User: What surface does this nanobody cover on the DUF317 domain-containing protein from Nonomuraea glycinis?

Target: MHRRRWDAQARAEAAWLDGEYQDWTIMYGPYSRQFYALATWSAPKPVIVSAATVEELEEQLSWLGLAAA

Starting nanobody: QVQLQESGGGLVQAGGSLRLSCAASGSSFIILSVDWDRQAPGKQRELVATIQVFGLTTYADSVKGRFTISRDNAKNTVYLQMNSLKPEDTAVYYCNAYVLRGGRGQDDYWGQGTQVTVSS

Predicted structure:
Amino acid sequence: MHRRRWDAQARAEAAWLDGEYQDWTIMYGPYSRQFYALATWSAPKPVIVSAATVEELEEQLSWLGLAAA
Amino acid sequence: QVQLQESGGGLVQAGGSLRLSCAASGSSFIILSVDWDRQAPGKQRELVATIQVFGLTTYADSVKGRFTISRDNAKNTVYLQMNSLKPEDTAVYYCNAYVLRGGRGQDDYWGQGTQVTVSS
């Protein structure tokens, strides 16, 4: 069984996405093994999205972006 | 406009259970998050639980393991299941919905509050 260092990969993916989205702060939680997006536009109320994969996270963000337009 | 209607409060013995409901109605809205707050006489308002648009939940330490927040998107209703109730849970419980209205931005709405009284 090969052990993977997907925490490092996941953190790198989150950092990449954080640079791509102006309206979200994106991070990876290593204990939960989840990606998180925190809305930069939702103060003072937090709006937080989480997903196990980048693909799922991006689908959720896309849906919210269309709903906000 | 969005309107919130709370229900499910009442008098219950210690160790008992109640389920609070917060039903949202209106046109062209998406609930981004719902908070349940509570306020006992002479005390500051306390955040009890939060549920986010896609289901992420958080809880106050004082209620973890006893309370469960959930949402039914088909009914636009958020629930707070309160188990193992204690006298210190006695308070007025308020739901607060942070809502996205298509093309109009974000706004928040409050319910009128529902009394929960836990007798020893």

Advisor: It covers the target's W41–P46 loop, the strand that follows, and a helical face including W63 and L64. Numbering is sequential along each chain, not an antibody scheme. All structures and binding effects here are computed, not measured.

User: Is predicted binding better after the nanobody mutation S33V?

Advisor: Better, yes. In CDR1, serine only grazes target P46, whereas valine rests against target K45 and V47, probably suiting their nonpolar carbons. Binder Y98 gains a hydrogen bond to target W41, though binder L32 loses its packing. This becomes the parent, the design that further mutations build on.

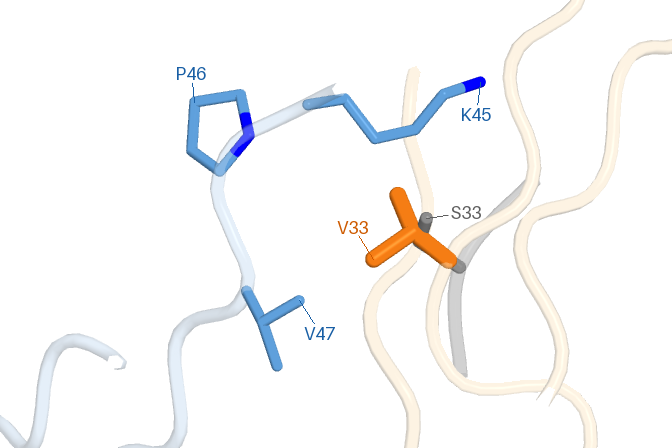
S33V near target K45, P46 and V47, with the old side chain gray, the new one orange and the target blue. Here and below, any dashes link polar atoms that lie close in one sampled model; the description keeps to bonds found in a majority of the models.

User: Should I expect L32R/F54K/L56P to leave binding intact?

Advisor: Expect a large change for the worse, with no reliable pose. The parent's F54, in CDR2, nestles against target V49, Q60, W63 and L64, and its L56 meets target I48. New charges and a proline plausibly suit this greasy surface poorly.

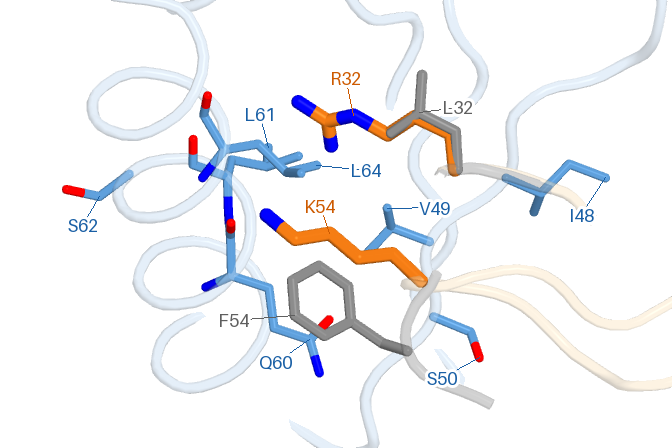
F54K and L32R overlaid on the parent's pose, near target V49, Q60 and L64.

User: Assess whether F54S/L56Q damages binding.

Advisor: It does; predicted binding suffers badly, and no convincing pose emerges. Both hydrophobic CDR2 side chains turn polar, suggesting that losing nonpolar cover is costly even without added charge.

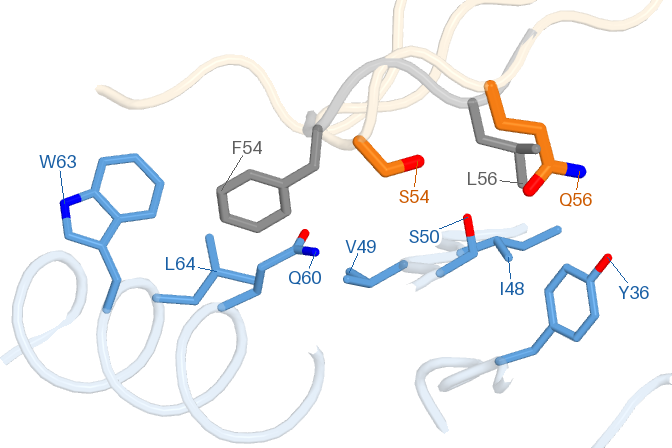
F54S/L56Q beside target I48, V49, W63 and L64.

User: What is the impact of V33W?

Advisor: Predicted binding strength falls sharply, and the placement becomes uncertain. Valine fits against target K45 and V47, where tryptophan is probably too large.

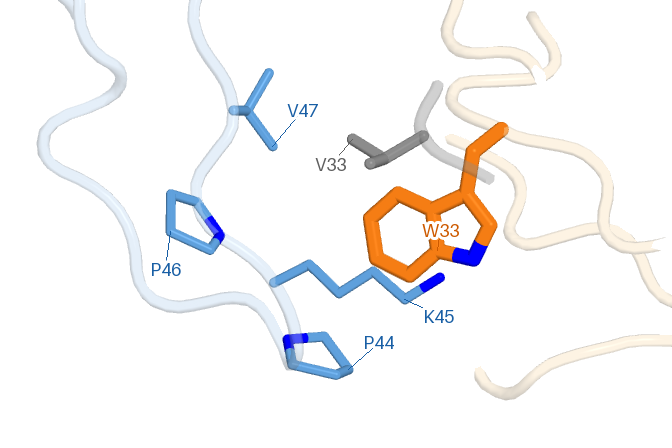
V33W beside target P44 through V47.

User: Does L56I disrupt association with the target?

Advisor: Yes, modelled association weakens. Isoleucine keeps leucine's contact with target I48 and adds V49, while binder L32 picks up target V47. These contacts don't explain the decline.

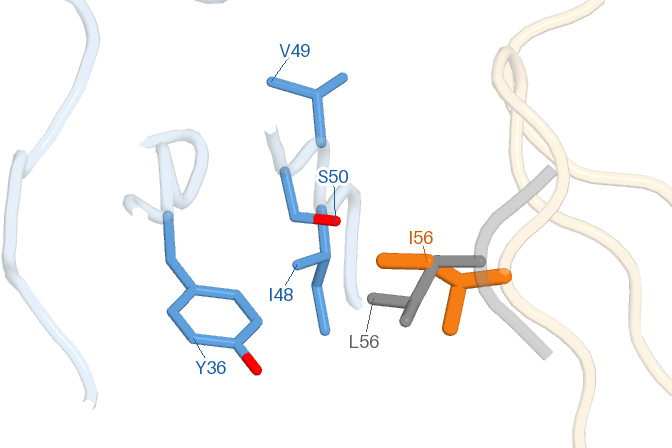
L56I with target Y36, I48, V49 and S50.

User: Is binding better after A97H/G103L/R104N, or not?

Advisor: It's predicted to be far worse, with no dependable pose. In the parent's CDR3, A97 brushes target K45, G103 makes a backbone hydrogen bond with target A68, and R104 forms a salt bridge with target D23 and contacts W41. Crowding or lost pairing could be responsible.

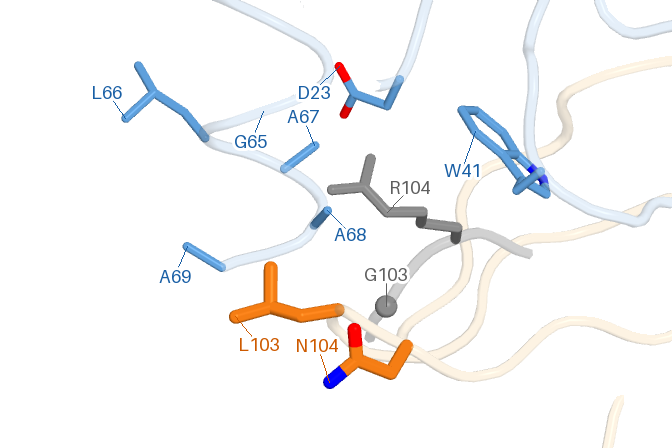
R104N and G103L overlaid on the parent's pose, near target D23, W41 and A68.

User: Would I30F/V33D/Q52W leave binding intact, or change it?

Advisor: Change it, much for the worse, with no trustworthy pose predicted. The parent's I30 touches target W63, and its Q52 hydrogen-bonds to the backbone of target P46 and I48. Tryptophan likely cannot reproduce those bonds, and aspartate puts charge where valine packs, but this round cannot separate the causes.

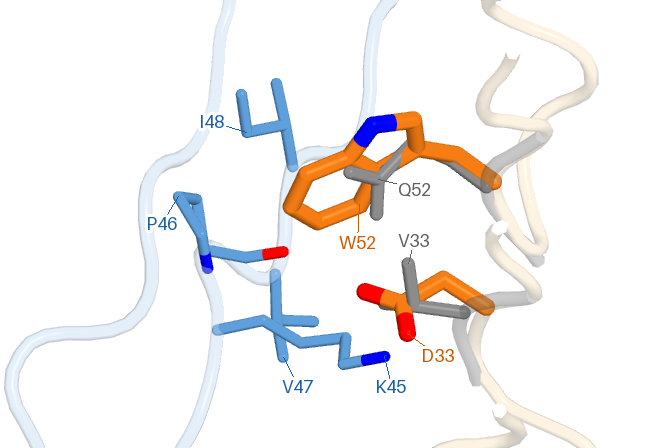
Q52W and V33D overlaid on the parent's pose, along target K45 through I48.

User: Does L56A damage binding?

Advisor: It does; predicted binding suffers. Leucine leans on target I48, while alanine makes no lasting contact, apparently being too short to reach the strand.

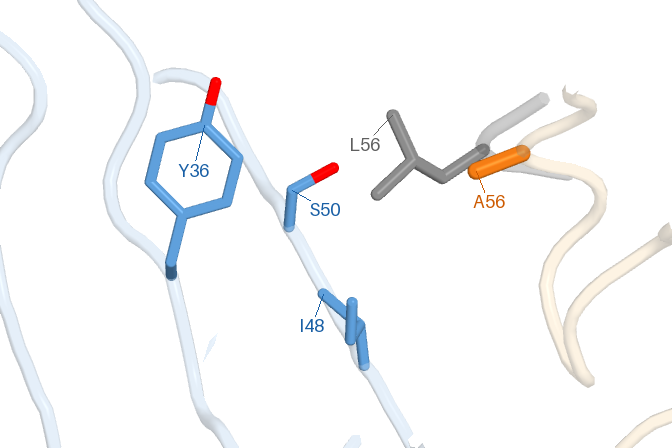
L56A near target Y36, I48 and S50.

User: Identify the impact of G102R/Q106K.

Advisor: Predicted binding strength increases. In the parent's CDR3, G102 only skims target A68 and Q106 has no stable contact. Arginine now lies against target A69 and hydrogen-bonds to its backbone, while lysine rests on target W41. Long side chains seem to suit these spots, though either mutation could supply the gain. Both join S33V in the parent.

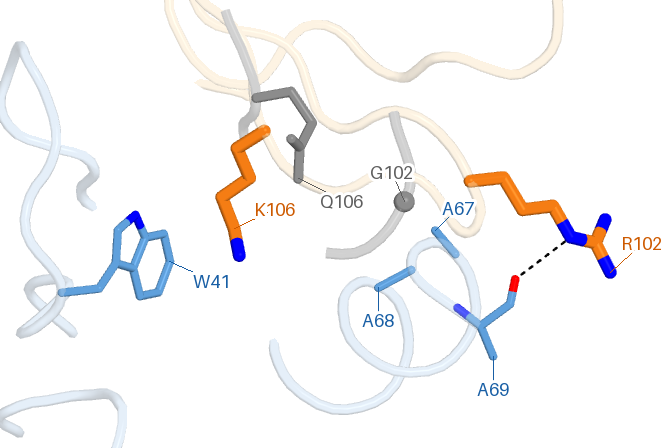
G102R/Q106K with target W41, A67, A68 and A69.

User: Does R104G disrupt association?

Advisor: No, computed association is about the same. In this parent, R104 no longer holds a steady contact. Glycine adds a backbone hydrogen bond with target A68, but binder L100 leaves target A67, perhaps an even trade. The parent stays.

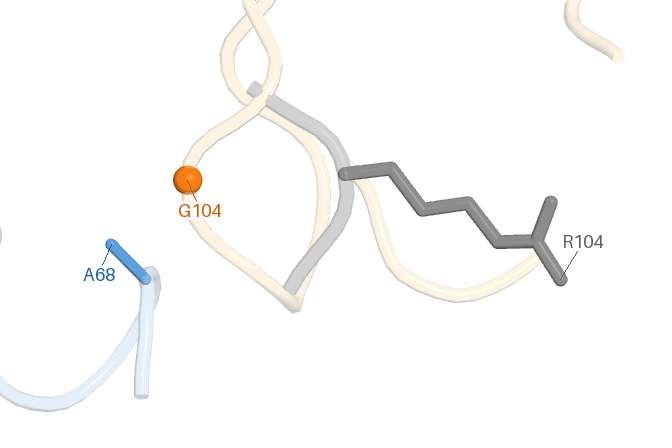
R104G near target A68, with the parent overlaid on the new pose.

User: Is binding better after I30T/V34A/R104G?

Advisor: Better, yes, in the prediction. Binder position 30 keeps target W63 but loses A67, position 34 has no steady contact either way, and G104 again bonds to target A68's backbone. Since R104G alone is neutral, the CDR1 changes presumably contribute, but the contacts don't show how. All three enter the parent.

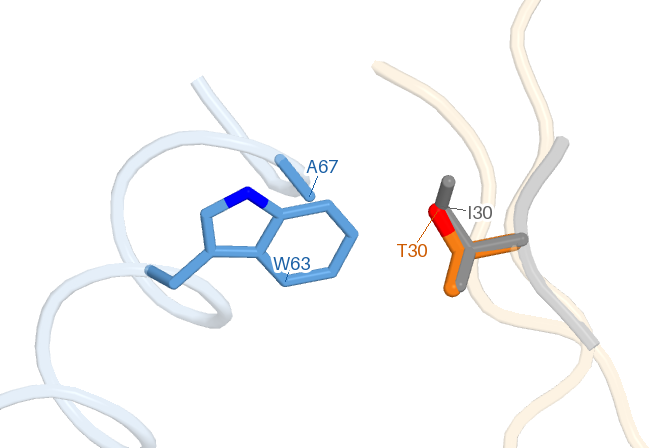
I30T beside target W63 and A67.

User: Should I expect Q52E to leave binding intact?

Advisor: Expect it to be far worse, without a settled pose. Glutamine hydrogen-bonds to the backbone of target P46 and I48. Glutamate has nearly the same shape but cannot donate a hydrogen bond, so it probably leaves a negative charge facing a backbone carbonyl.

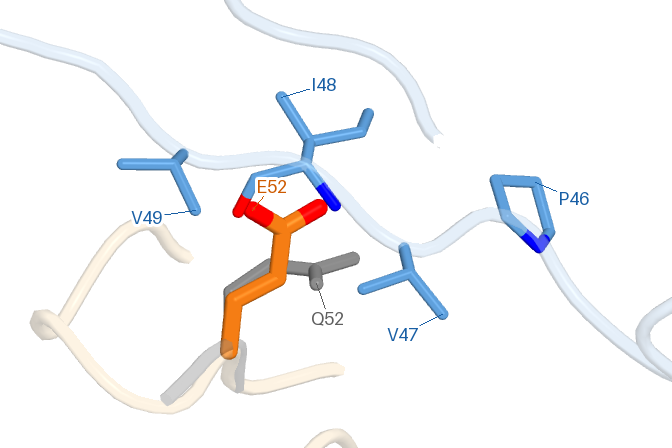
Q52E overlaid on the parent's pose, along target P46 through V49.

User: Assess whether L56Q/R101Y/K106W damages binding.

Advisor: It does; modelled binding suffers greatly. Binder position 56 trades packing against target I48 for a hydrogen bond to S50. Position 101 still hardly reaches the target, and 106 still meets target W41, but binder Y98 loses its hydrogen bond to that tryptophan. Either loss may matter.

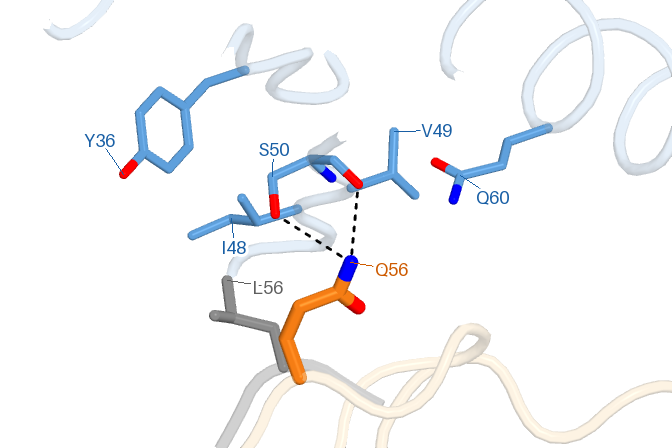
L56Q near target I48, V49 and S50.

User: What does F54Q/G104M do?

Advisor: Predicted binding strength drops steeply, leaving no credible pose. Glutamine removes the ring lying against target V49, W63 and L64, and methionine may hinder the backbone shape that lets binder G104 bond to target A68.

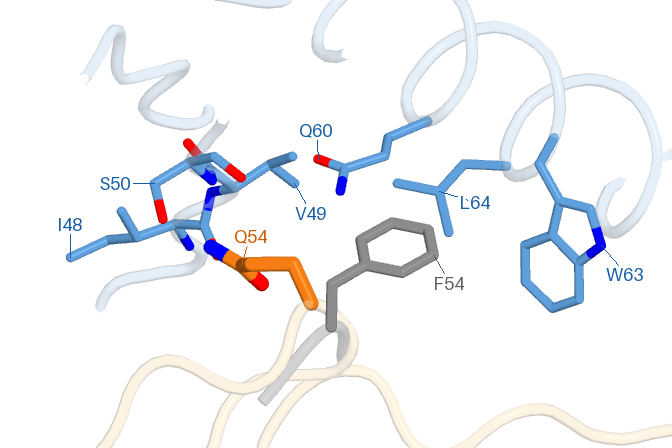
F54Q overlaid on the parent's pose, near target V49, Q60, W63 and L64.

User: Does V53F/L56I disrupt association?

Advisor: Yes, predicted association is severely disrupted. Binder V53 touches target L64; phenylalanine reaches W63 too, but binder F54 loses both, as though crowded out by its neighbor. L56I keeps target I48, yet is unfavorable alone and may share the blame.

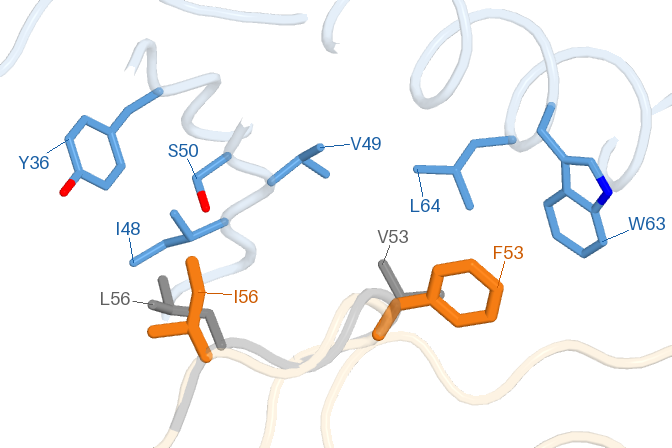
V53F/L56I with target I48, W63 and L64.

User: Is binding better after D35P/R101G, or not?

Advisor: Not better; it's computed to be far worse, with the pose unresolved. Binder D35 forms a salt bridge with target K45, while R101 only brushes target A67 and A68. Proline removes that bridge and may distort the binder's backbone, though its effect isn't isolated.

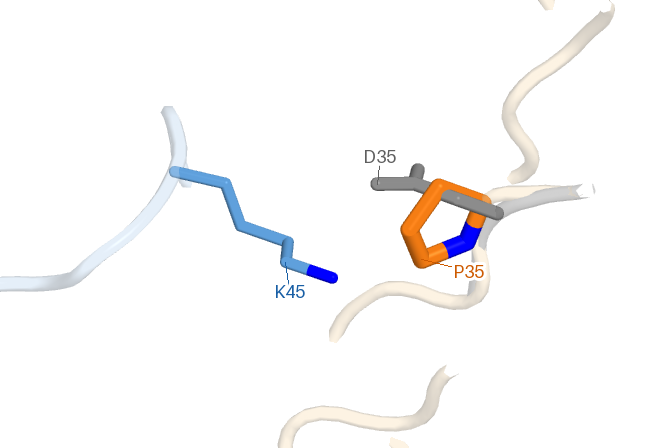
D35P overlaid on the parent's pose, beside target K45.

User: Would D35Q/F54Q/N96R leave binding intact?

Advisor: No, it's predicted to worsen greatly, with no reliable placement. Binder D35 and N96 both hold target K45. Removing the acid and adding arginine could repel that lysine, while F54Q again gives up aromatic packing on the helix.

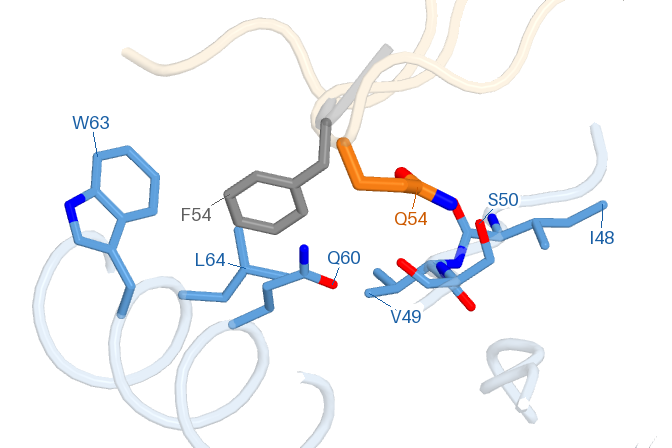
F54Q superimposed on the parent's pose, facing target V49, W63 and L64.

User: Does D35S damage binding?

Advisor: It doesn't; predicted binding is roughly stable. Serine replaces the salt bridge to target K45 with a hydrogen bond. Binder D108 also loses its bridge to that lysine and Y98 its packing there, while binder L32 replaces V33 against target V47. A small polar partner apparently suffices. The parent keeps D35.

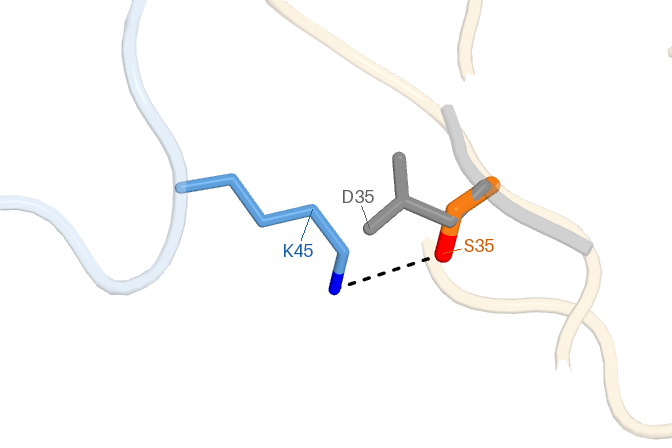
D35S beside target K45.

User: Identify the impact of Q52G.

Advisor: Predicted binding strength decreases drastically, and no clear pose remains. Glycine has no side chain to bond to the target's backbone or pack against its V47 and I48. Together with Q52E, this suggests that the amide itself matters.

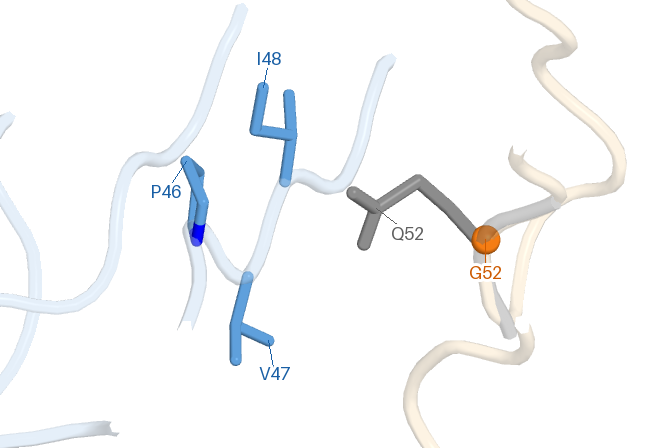
Q52G overlaid on the parent's pose, by target P46, V47 and I48.

User: Which design comes out best overall?

Advisor: The one carrying S33V, G102R/Q106K and I30T/V34A/R104G, which is predicted to bind far better than the start, in a confidently modelled complex.

Final nanobody: QVQLQESGGGLVQAGGSLRLSCAASGSSFTILVADWDRQAPGKQRELVATIQVFGLTTYADSVKGRFTISRDNAKNTVYLQMNSLKPEDTAVYYCNAYVLRRGGGKDDYWGQGTQVTVSS

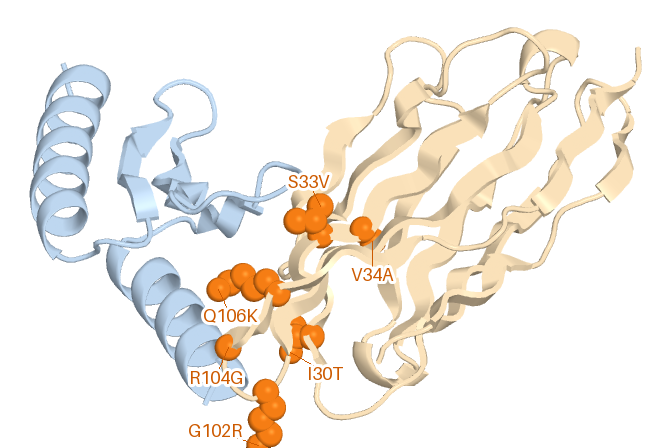
The final complex, with the target pale blue, the binder pale orange and side chains that differ from the start as orange spheres.

User: What does this target want from a binder?

Advisor: The predictions favor a CDR2 with glutamine at 52 to bond to the target's backbone, phenylalanine at 54 against target V49, W63 and L64, and leucine at 56 on target I48. The case for F54 rests on its contacts and on combined mutations.

Around target K45, they favor a compact hydrophobic valine at binder position 33 and aspartate or serine at 35, alongside binder N96 and Y98. In CDR3, they favor R102 and K106 as a pair, reaching target A69 and W41, while glycines at 103 and 104 bond to target A68's backbone.

They disfavor tryptophan at binder position 33, glutamate or glycine at 52, and alanine or even isoleucine at 56. Combinations that make 54 polar, enlarge 53 or put proline at 35 or 56 are also predicted to fare much worse.